# Designing a minibinder for ENY2

The target is ENY2, a transcription and mRNA export factor, from Spirurina. Its binding site is an extended, mostly helical surface that mixes hydrophobic and charged side chains.

Target sequence: MSAPSVSKAALERKFIECGERDRMKELLLQRLRESGWVEEVENMCRNCIQNKGIEQVTLEDVLSDVRVRARRAVPDEVKRELMHCIRSFLQQQSGINDL

Starting binder, with 94 residues: MSLLEFFRRAQEELDAAEASGEEEPEAEDLSPSELLARQSYQVVRDVPDAVLAGKPPRKRRFLKRLARLFRRHRARQAGMTLEEYEAMEAAAEQ

The two are predicted to dock like this:
Amino acid sequence: MSAPSVSKAALERKFIECGERDRMKELLLQRLRESGWVEEVENMCRNCIQNKGIEQVTLEDVLSDVRVRARRAVPDEVKRELMHCIRSFLQQQSGINDL
Amino acid sequence: MSLLEFFRRAQEELDAAEASGEEEPEAEDLSPSELLARQSYQVVRDVPDAVLAGKPPRKRRFLKRLARLFRRHRARQAGMTLEEYEAMEAAAEQ
């Protein structure tokens, strides 16, 4: 006899609808402001423009060059905080314990 | 395996799909922890992208400095001083 299982789609939906995803977005923004991430990304943009030359570079060139580096510049401590939020959310959900 | 390890795996898979232009992999085989770690990587990916794309900022100070750098670039492409370009932009926004 198989036990009922929680639908993964229902879990994702609840994660978004209960506001947990939005809380994680706000936490990320706050930590980025506090960590100096904004200044680091400004320097990346400036360096990209200087390296390619003002005459040659487009906005799209700078965005494509900086986007991945900006994502990778998010501190690991912040990532751990986000994972803590997920652990707490999963513990609140009945019948979910895959850790 | 920790949630951070699931997060890193999701990052590798989704970044590889983005780089090759492929659709994101399906999540059929993921446990609940893996699924939400993937969701959290998507947040880490999407928030910086939105800031760089110029969505209405929660902190305008960063965008003001970045926008000035881009306006300086555009003025130079157009053969104008920054002041001339800014005046032109203000008129066009009317």
């Amino acid at each position: 006899m198989s036990a009922p299982s929680v639908s993964k789609a229902a879990l994702e939906r609840k994660f978004i609808e209960c506001g947990e995803r939005d809380r994680m977005k706000e936490l990320l923004l706050q930590r980025l402001r506090e960590s100096g991430w904004v200044e680091e990304v400004e320097n990346m943009c400036r360096n990209c423009i200087q390296n390619k030359g003002i005459e040659q570079v487009t906005l799209e060139d700078v965005l494509s060059d900086v986007r991945v580096r900006a994502r990778r510049a998010v501190p690991d401590e912040v990532k751990r905080e986000l994972m803590h939020c997920i652990r707490s959310f999963l513990q609140q959900q009945s019948g979910i314990n895959d850790l | 395996m920790s949630l951070l390890e699931f997060f890193r795996r999701a990052q590798e898979e989704l970044d590889a799909a983005e780089a090759s232009g492929e659709e994101e992999p399906e999540a059929e085989d993921l446990s609940p922890s893996e699924l939400l770690a993937r969701q959290s990587y998507q947040v880490v990916r999407d928030v910086p992208d939105a800031v760089l794309a110029g969505k209405p900022p929660r902190k305008r100070r960063f965008l003001k400095r970045l926008a000035r750098l881009f306006r300086r670039h555009r003025a130079r492409q157009a053969g104008m001083t920054l002041e001339e370009y800014e005046a032109m932009e203000a008129a066009a926004e009317q």

Every binding verdict here comes from assessing a predicted structure, so structures and outcomes alike are computed rather than measured. Each design edits the binder and is compared with the reference, the best design so far.

1. What is the verdict on L4D with K59D: tighter, looser, or the same binding? Far looser, by prediction. In the reference, binder Leu4 rests against target Arg80 and Met83, and binder Lys59 sits near the like-charged target Arg33. Losing the leucine's packing may outweigh any charge relief, but the design has no reliable pose to confirm this.

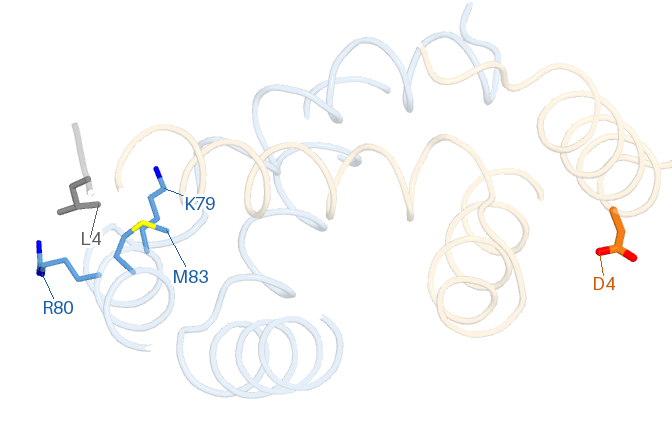
L4D overlaid on the reference pose, with the old side chain gray, the new one orange, and target Lys79, Arg80 and Met83 blue. The close-ups each come from a single predicted structure, whose polar contacts are dashed; some don't hold up in repeat predictions, and the text doesn't count them.

2. What happens to binding with P32Q and F70I? Predicted binding gets much weaker. Binder Pro32 in helix 2 originally meets target Leu11, and binder Phe70 in helix 3 covers target Leu59 and Val62. The design cannot be placed confidently, and disturbing either hydrophobic contact could be responsible.

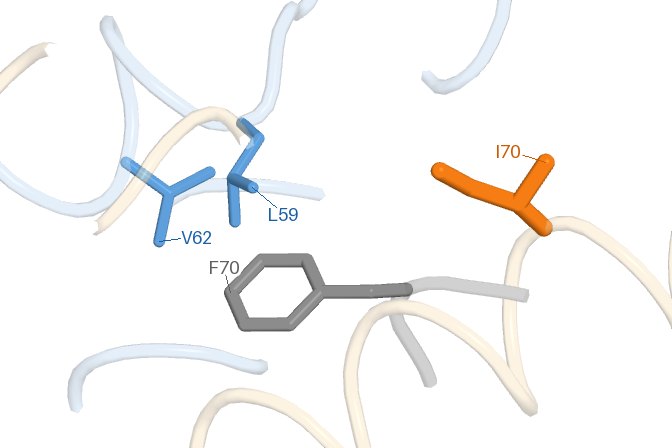
F70I overlaid on the reference pose, near target Leu59 and Val62.

3. In what direction, if any, would F7Y move binding? Upward in the prediction, making this the reference. Either ring in helix 1 lies against target Lys79 and Met83, so local contacts do not explain the gain. Among shifts elsewhere, binder Arg8 gains a salt bridge to target Asp76, while binder Asp49 loses one to target Arg71.

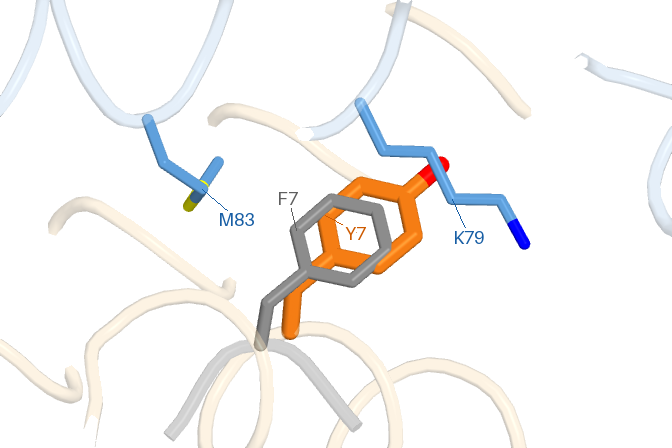
F7Y beside target Lys79 and Met83.

4. Is binding tighter, looser, or the same with V51A and F62M? It is modelled as far looser, with no dependable pose. In the reference, binder Val51 touches target Trp37 and Val38, and binder Phe62 touches target Glu42 and Cys45. A small alanine or flexible methionine may cover these surfaces poorly.

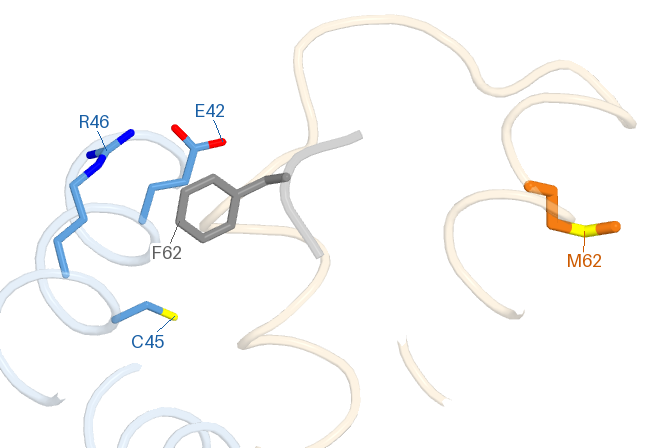
F62M overlaid on the reference pose, near target Glu42, Cys45 and Arg46.

5. What happens if we go with Y7F and P48V? Computed binding gets much weaker. Reference Tyr7 contacts target Lys79 and Met83, and reference Pro48 contacts target Trp37 and Ala70. Since Y7F merely restores the starting residue, suspicion falls on valine in this background, though no trustworthy pose shows why.

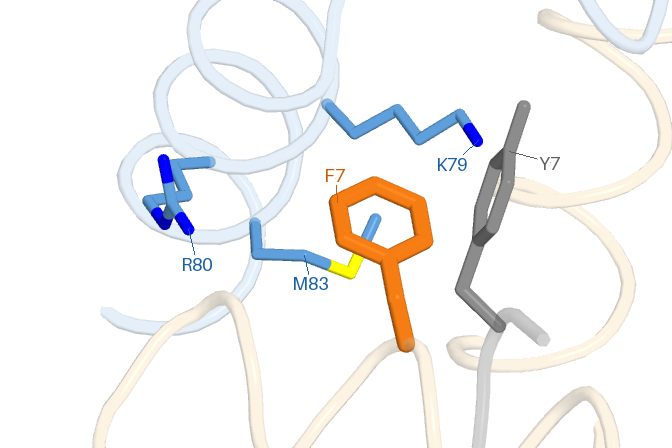
Y7F overlaid on the reference pose, near target Lys79, Arg80 and Met83.

6. Which way, if any, would Y7F with K59F move binding? Upward, by prediction, and this becomes the reference. Binder Phe7 keeps the tyrosine's partners. Binder position 59, in helix 3, trades contact with target Val38 and a salt bridge to Glu42 for packing against target Val41 and Glu42. Only K59F now differs from the start, suggesting that this patch suits an aromatic ring.

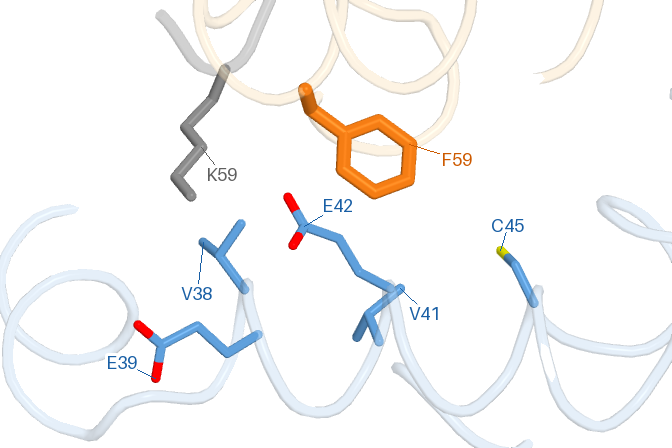
K59F among target Val38, Val41 and Glu42.

7. What is the verdict on E28F with F62Y: tighter, looser, or the same? About the same predicted binding, so the reference stays. Binder loop residue 28 keeps its hydrogen bond to target Lys8, made through the backbone. Binder Tyr62 preserves packing on target Glu42 and Cys45 and adds a hydrogen bond to that glutamate's backbone, while binder His73 loses target Glu55.

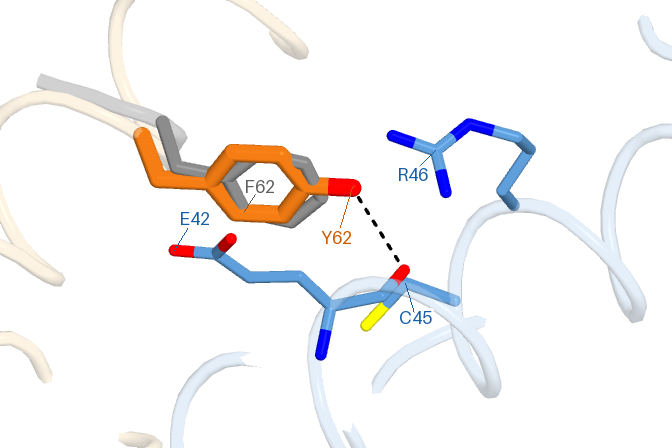
F62Y beside target Glu42, Cys45 and Arg46.

8. What happens to binding with Y41F, F62E and A67I? It is expected to weaken greatly. Binder residue 41 loses a marginal contact with target Arg71, and binder Ile67 gains packing on target Ile49 and Leu59. Binder Glu62 loses the ring's contacts, perhaps repelled by target Glu42, and binder Arg58 loses its salt bridges to target Glu39 and Glu42.

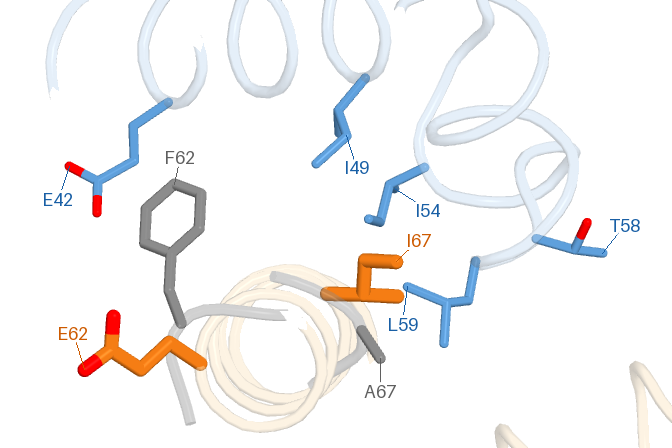
A67I and F62E near target Glu42, Ile49 and Leu59, with the old binder overlaid on the new pose.

9. In what direction, if any, would P48A, P56D and L69R move binding? Upward in the model, and all three carry forward. Binder Ala48 retains target Trp37 and Arg71, and binder Arg69 retains target Ile54. In the binder's loop, Asp56 forms a salt bridge with target Arg33, which proline only grazes. That pairing plausibly helps, but no edit is tested alone.

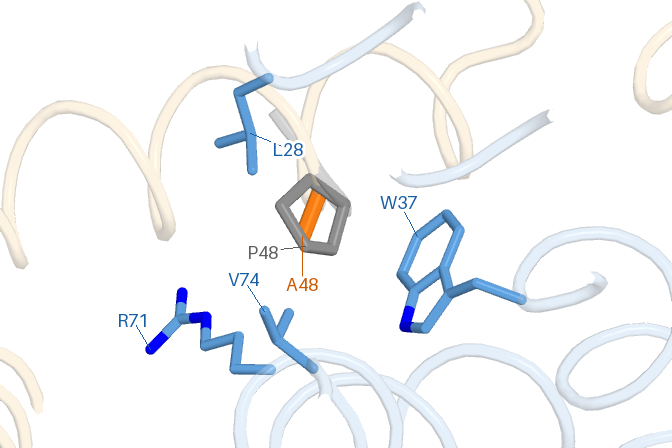
P48A among target Leu28, Trp37, Arg71 and Val74.

10. Tighter, looser, or the same with E12D, E18M and V51T? Looser, by prediction. Binder residue 12 loses a faint contact with target Arg72. Binder Met18 still touches target Arg71 but gives up salt bridges to it and Arg67. Binder Thr51 stays against target Trp37, where its hydroxyl may be less welcome than valine's methyl.

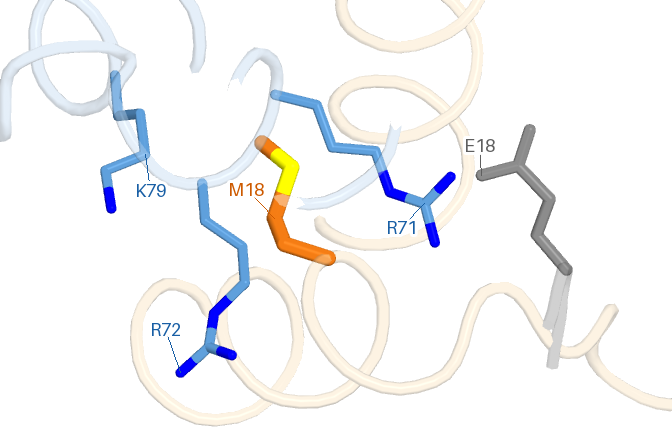
E18M near target Arg71, Arg72 and Lys79, with the old binder overlaid on the new pose.

11. What happens if we go with L3P, A27L and Q42I? Nothing really; predicted binding is roughly unchanged. Binder Pro3 keeps target Met83, and binder residue 42 still only brushes target Arg21. Binder Leu27 adds target Ala9 to its contacts, possibly offset by a lost salt bridge between binder Arg38 and target Glu12.

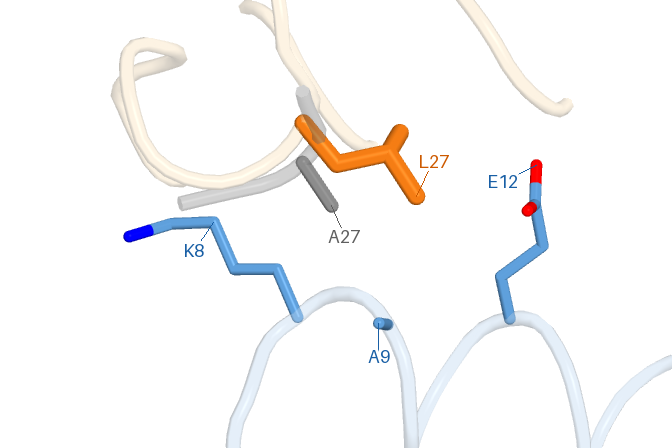
A27L beside target Lys8, Ala9 and Glu12.

12. Which way, if any, would P32F move binding? Neither; computed binding stays about level. Binder Phe32 keeps the proline's contacts with target Ile96 and Leu99 and also reaches target Lys8 and Leu11. Extra bulk near the target's chain ends apparently adds little.

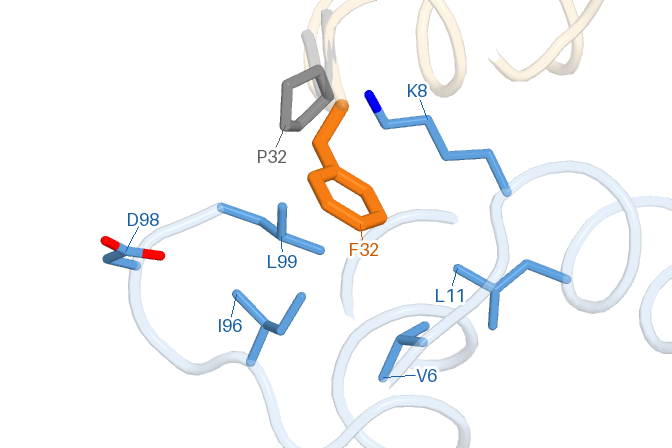
P32F among target Lys8, Leu11, Ile96 and Leu99.

13. What is the verdict on E18A with H73N: tighter, looser, or the same? Much the same in the prediction. Binder Asn73 stays against target Ile54 and hydrogen-bonds to Glu55, which the histidine leans on. Binder Ala18 forfeits the salt bridges to target Arg67 and Arg71, suggesting that their loss alone does not explain design 10.

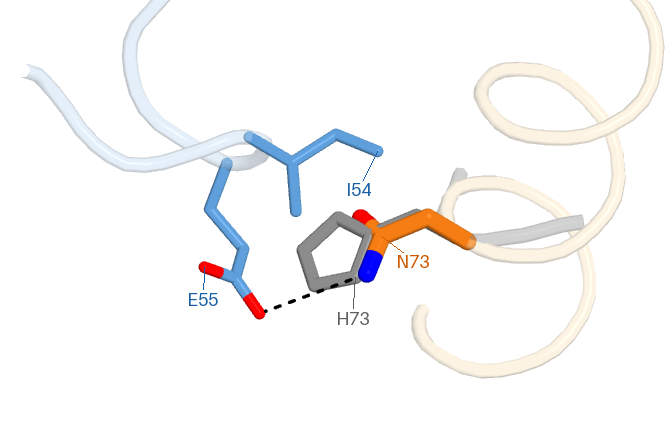
H73N beside target Ile54 and Glu55.

14. What happens to binding with L4F, Q11D and E28P? Modelled binding gets much weaker. Binder Phe4 keeps the leucine's other partners but misses target Met83, and binder residue 11 remains peripheral. Binder Pro28 loses the hydrogen bonds to the backbone of target Lys8 and Ala9. Poorer helix packing or a constrained loop could each contribute.

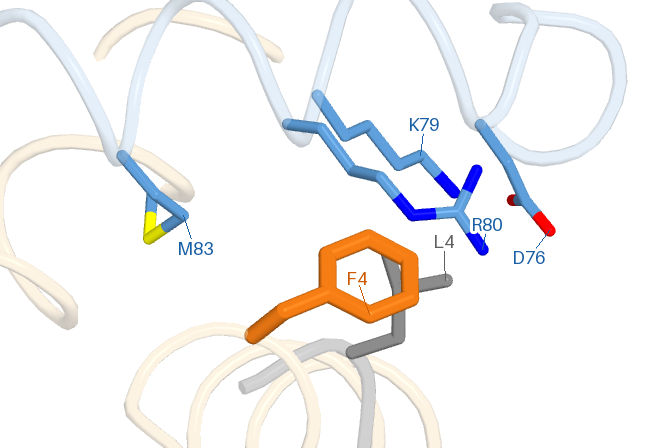
L4F near target Asp76, Lys79, Arg80 and Met83.

15. In what direction, if any, would D15E with S40I move binding? No real direction; the prediction stays put. Binder Glu15 keeps the salt bridge to target Arg72 but drops Arg71. Binder Ile40 settles against target Met83 and Ile86, which serine hardly reaches, so gain and loss may cancel.

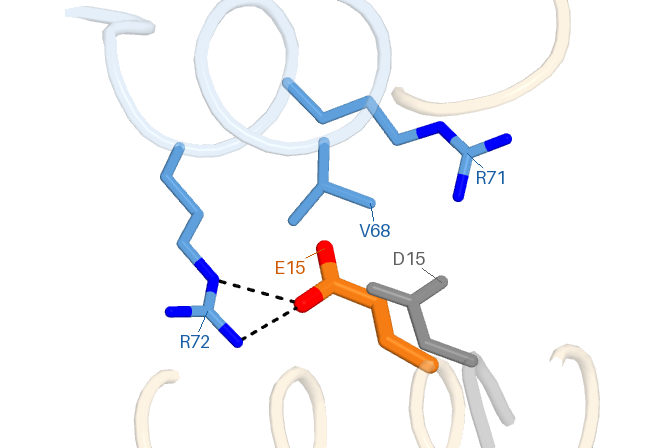
D15E near target Val68, Arg71 and Arg72.

16. Is binding tighter, looser, or the same with L52V? About the same, as computed. This helix 2 side chain shifts from target Arg67 to target Leu63, so the smaller hydrophobic residue seems to find comparable packing.

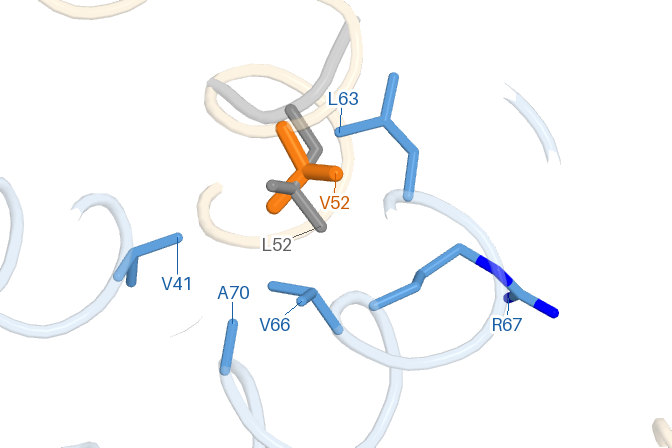
L52V near target Leu63, Val66 and Arg67.

17. What happens if we go with A48V, R69L and Q77E? Predicted binding is roughly unchanged. Binder Leu69 keeps target Ile54, and binder residue 77 still skims target Glu55. Binder Val48 adds target Ala70 to Trp37 and Arg71. Valine can evidently fit, so its effect in design 5 probably depends on the surrounding sequence.

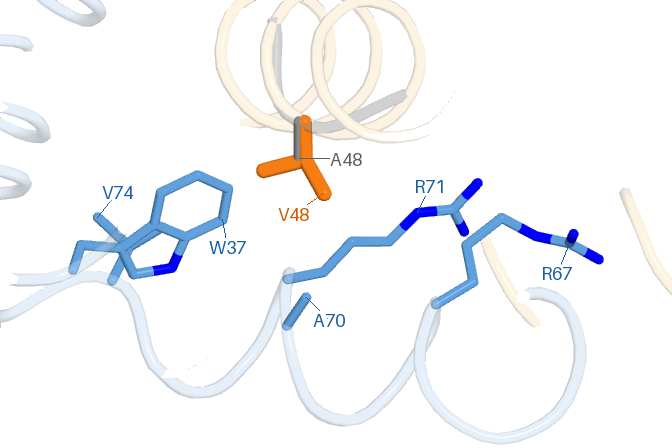
A48V among target Trp37, Ala70 and Arg71.

18. Which way, if any, would L35K with L63V move binding? Neither; it is expected to hold about steady. Binder Lys35 keeps target Lys8 but loses Glu12 despite their opposite charges, and binder Val63 largely withdraws from target Leu63. Neither binder leucine appears essential here.

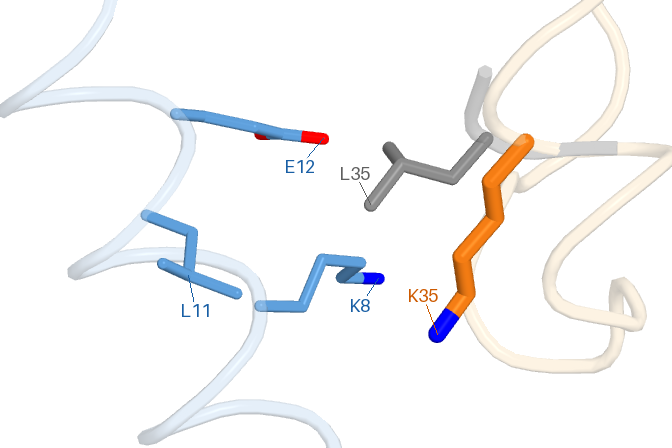
L35K beside target Lys8, Leu11 and Glu12.

Design 9 is the best overall. It carries P48A, P56D, K59F and L69R, has a confidently modelled interface, and is predicted to bind far better than the start.

Final sequence: MSLLEFFRRAQEELDAAEASGEEEPEAEDLSPSELLARQSYQVVRDVADAVLAGKDPRFRRFLKRLARRFRRHRARQAGMTLEEYEAMEAAAEQ

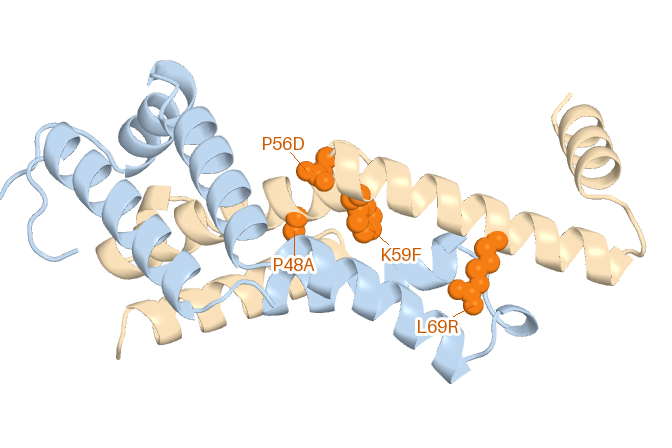
The final complex, with the target pale blue, the binder pale orange, and side chains that differ from the start as orange spheres.

The predictions favor hydrophobic packing from all three binder helices. In helix 1, Leu4 and Phe7 cover target Lys79 and Met83, and tyrosine also suits position 7. In helix 2, compact Val47, Ala48 and Val51 meet the patch around target Leu28 and Trp37. Helix 3 supplies aromatic rings: Phe59 against target Val41, phenylalanine or tyrosine at 62 against target Cys45, and Phe70 against target Leu59.

Around this core, the favored design pairs binder Asp56 with target Arg33, binder Asp15 with target Arg71 and Arg72, and binder Arg58 with target Glu39 and Glu42. Binder positions 27, 35, 52 and 69 tolerate the alternatives tried, and added contacts alone promise no gain. The predictions argue against acidic residues at binder positions 4 and 62, removing the rings at 62 or 70, a smaller or polar residue at 51, and proline at 28, although each warning comes from edits made in combination.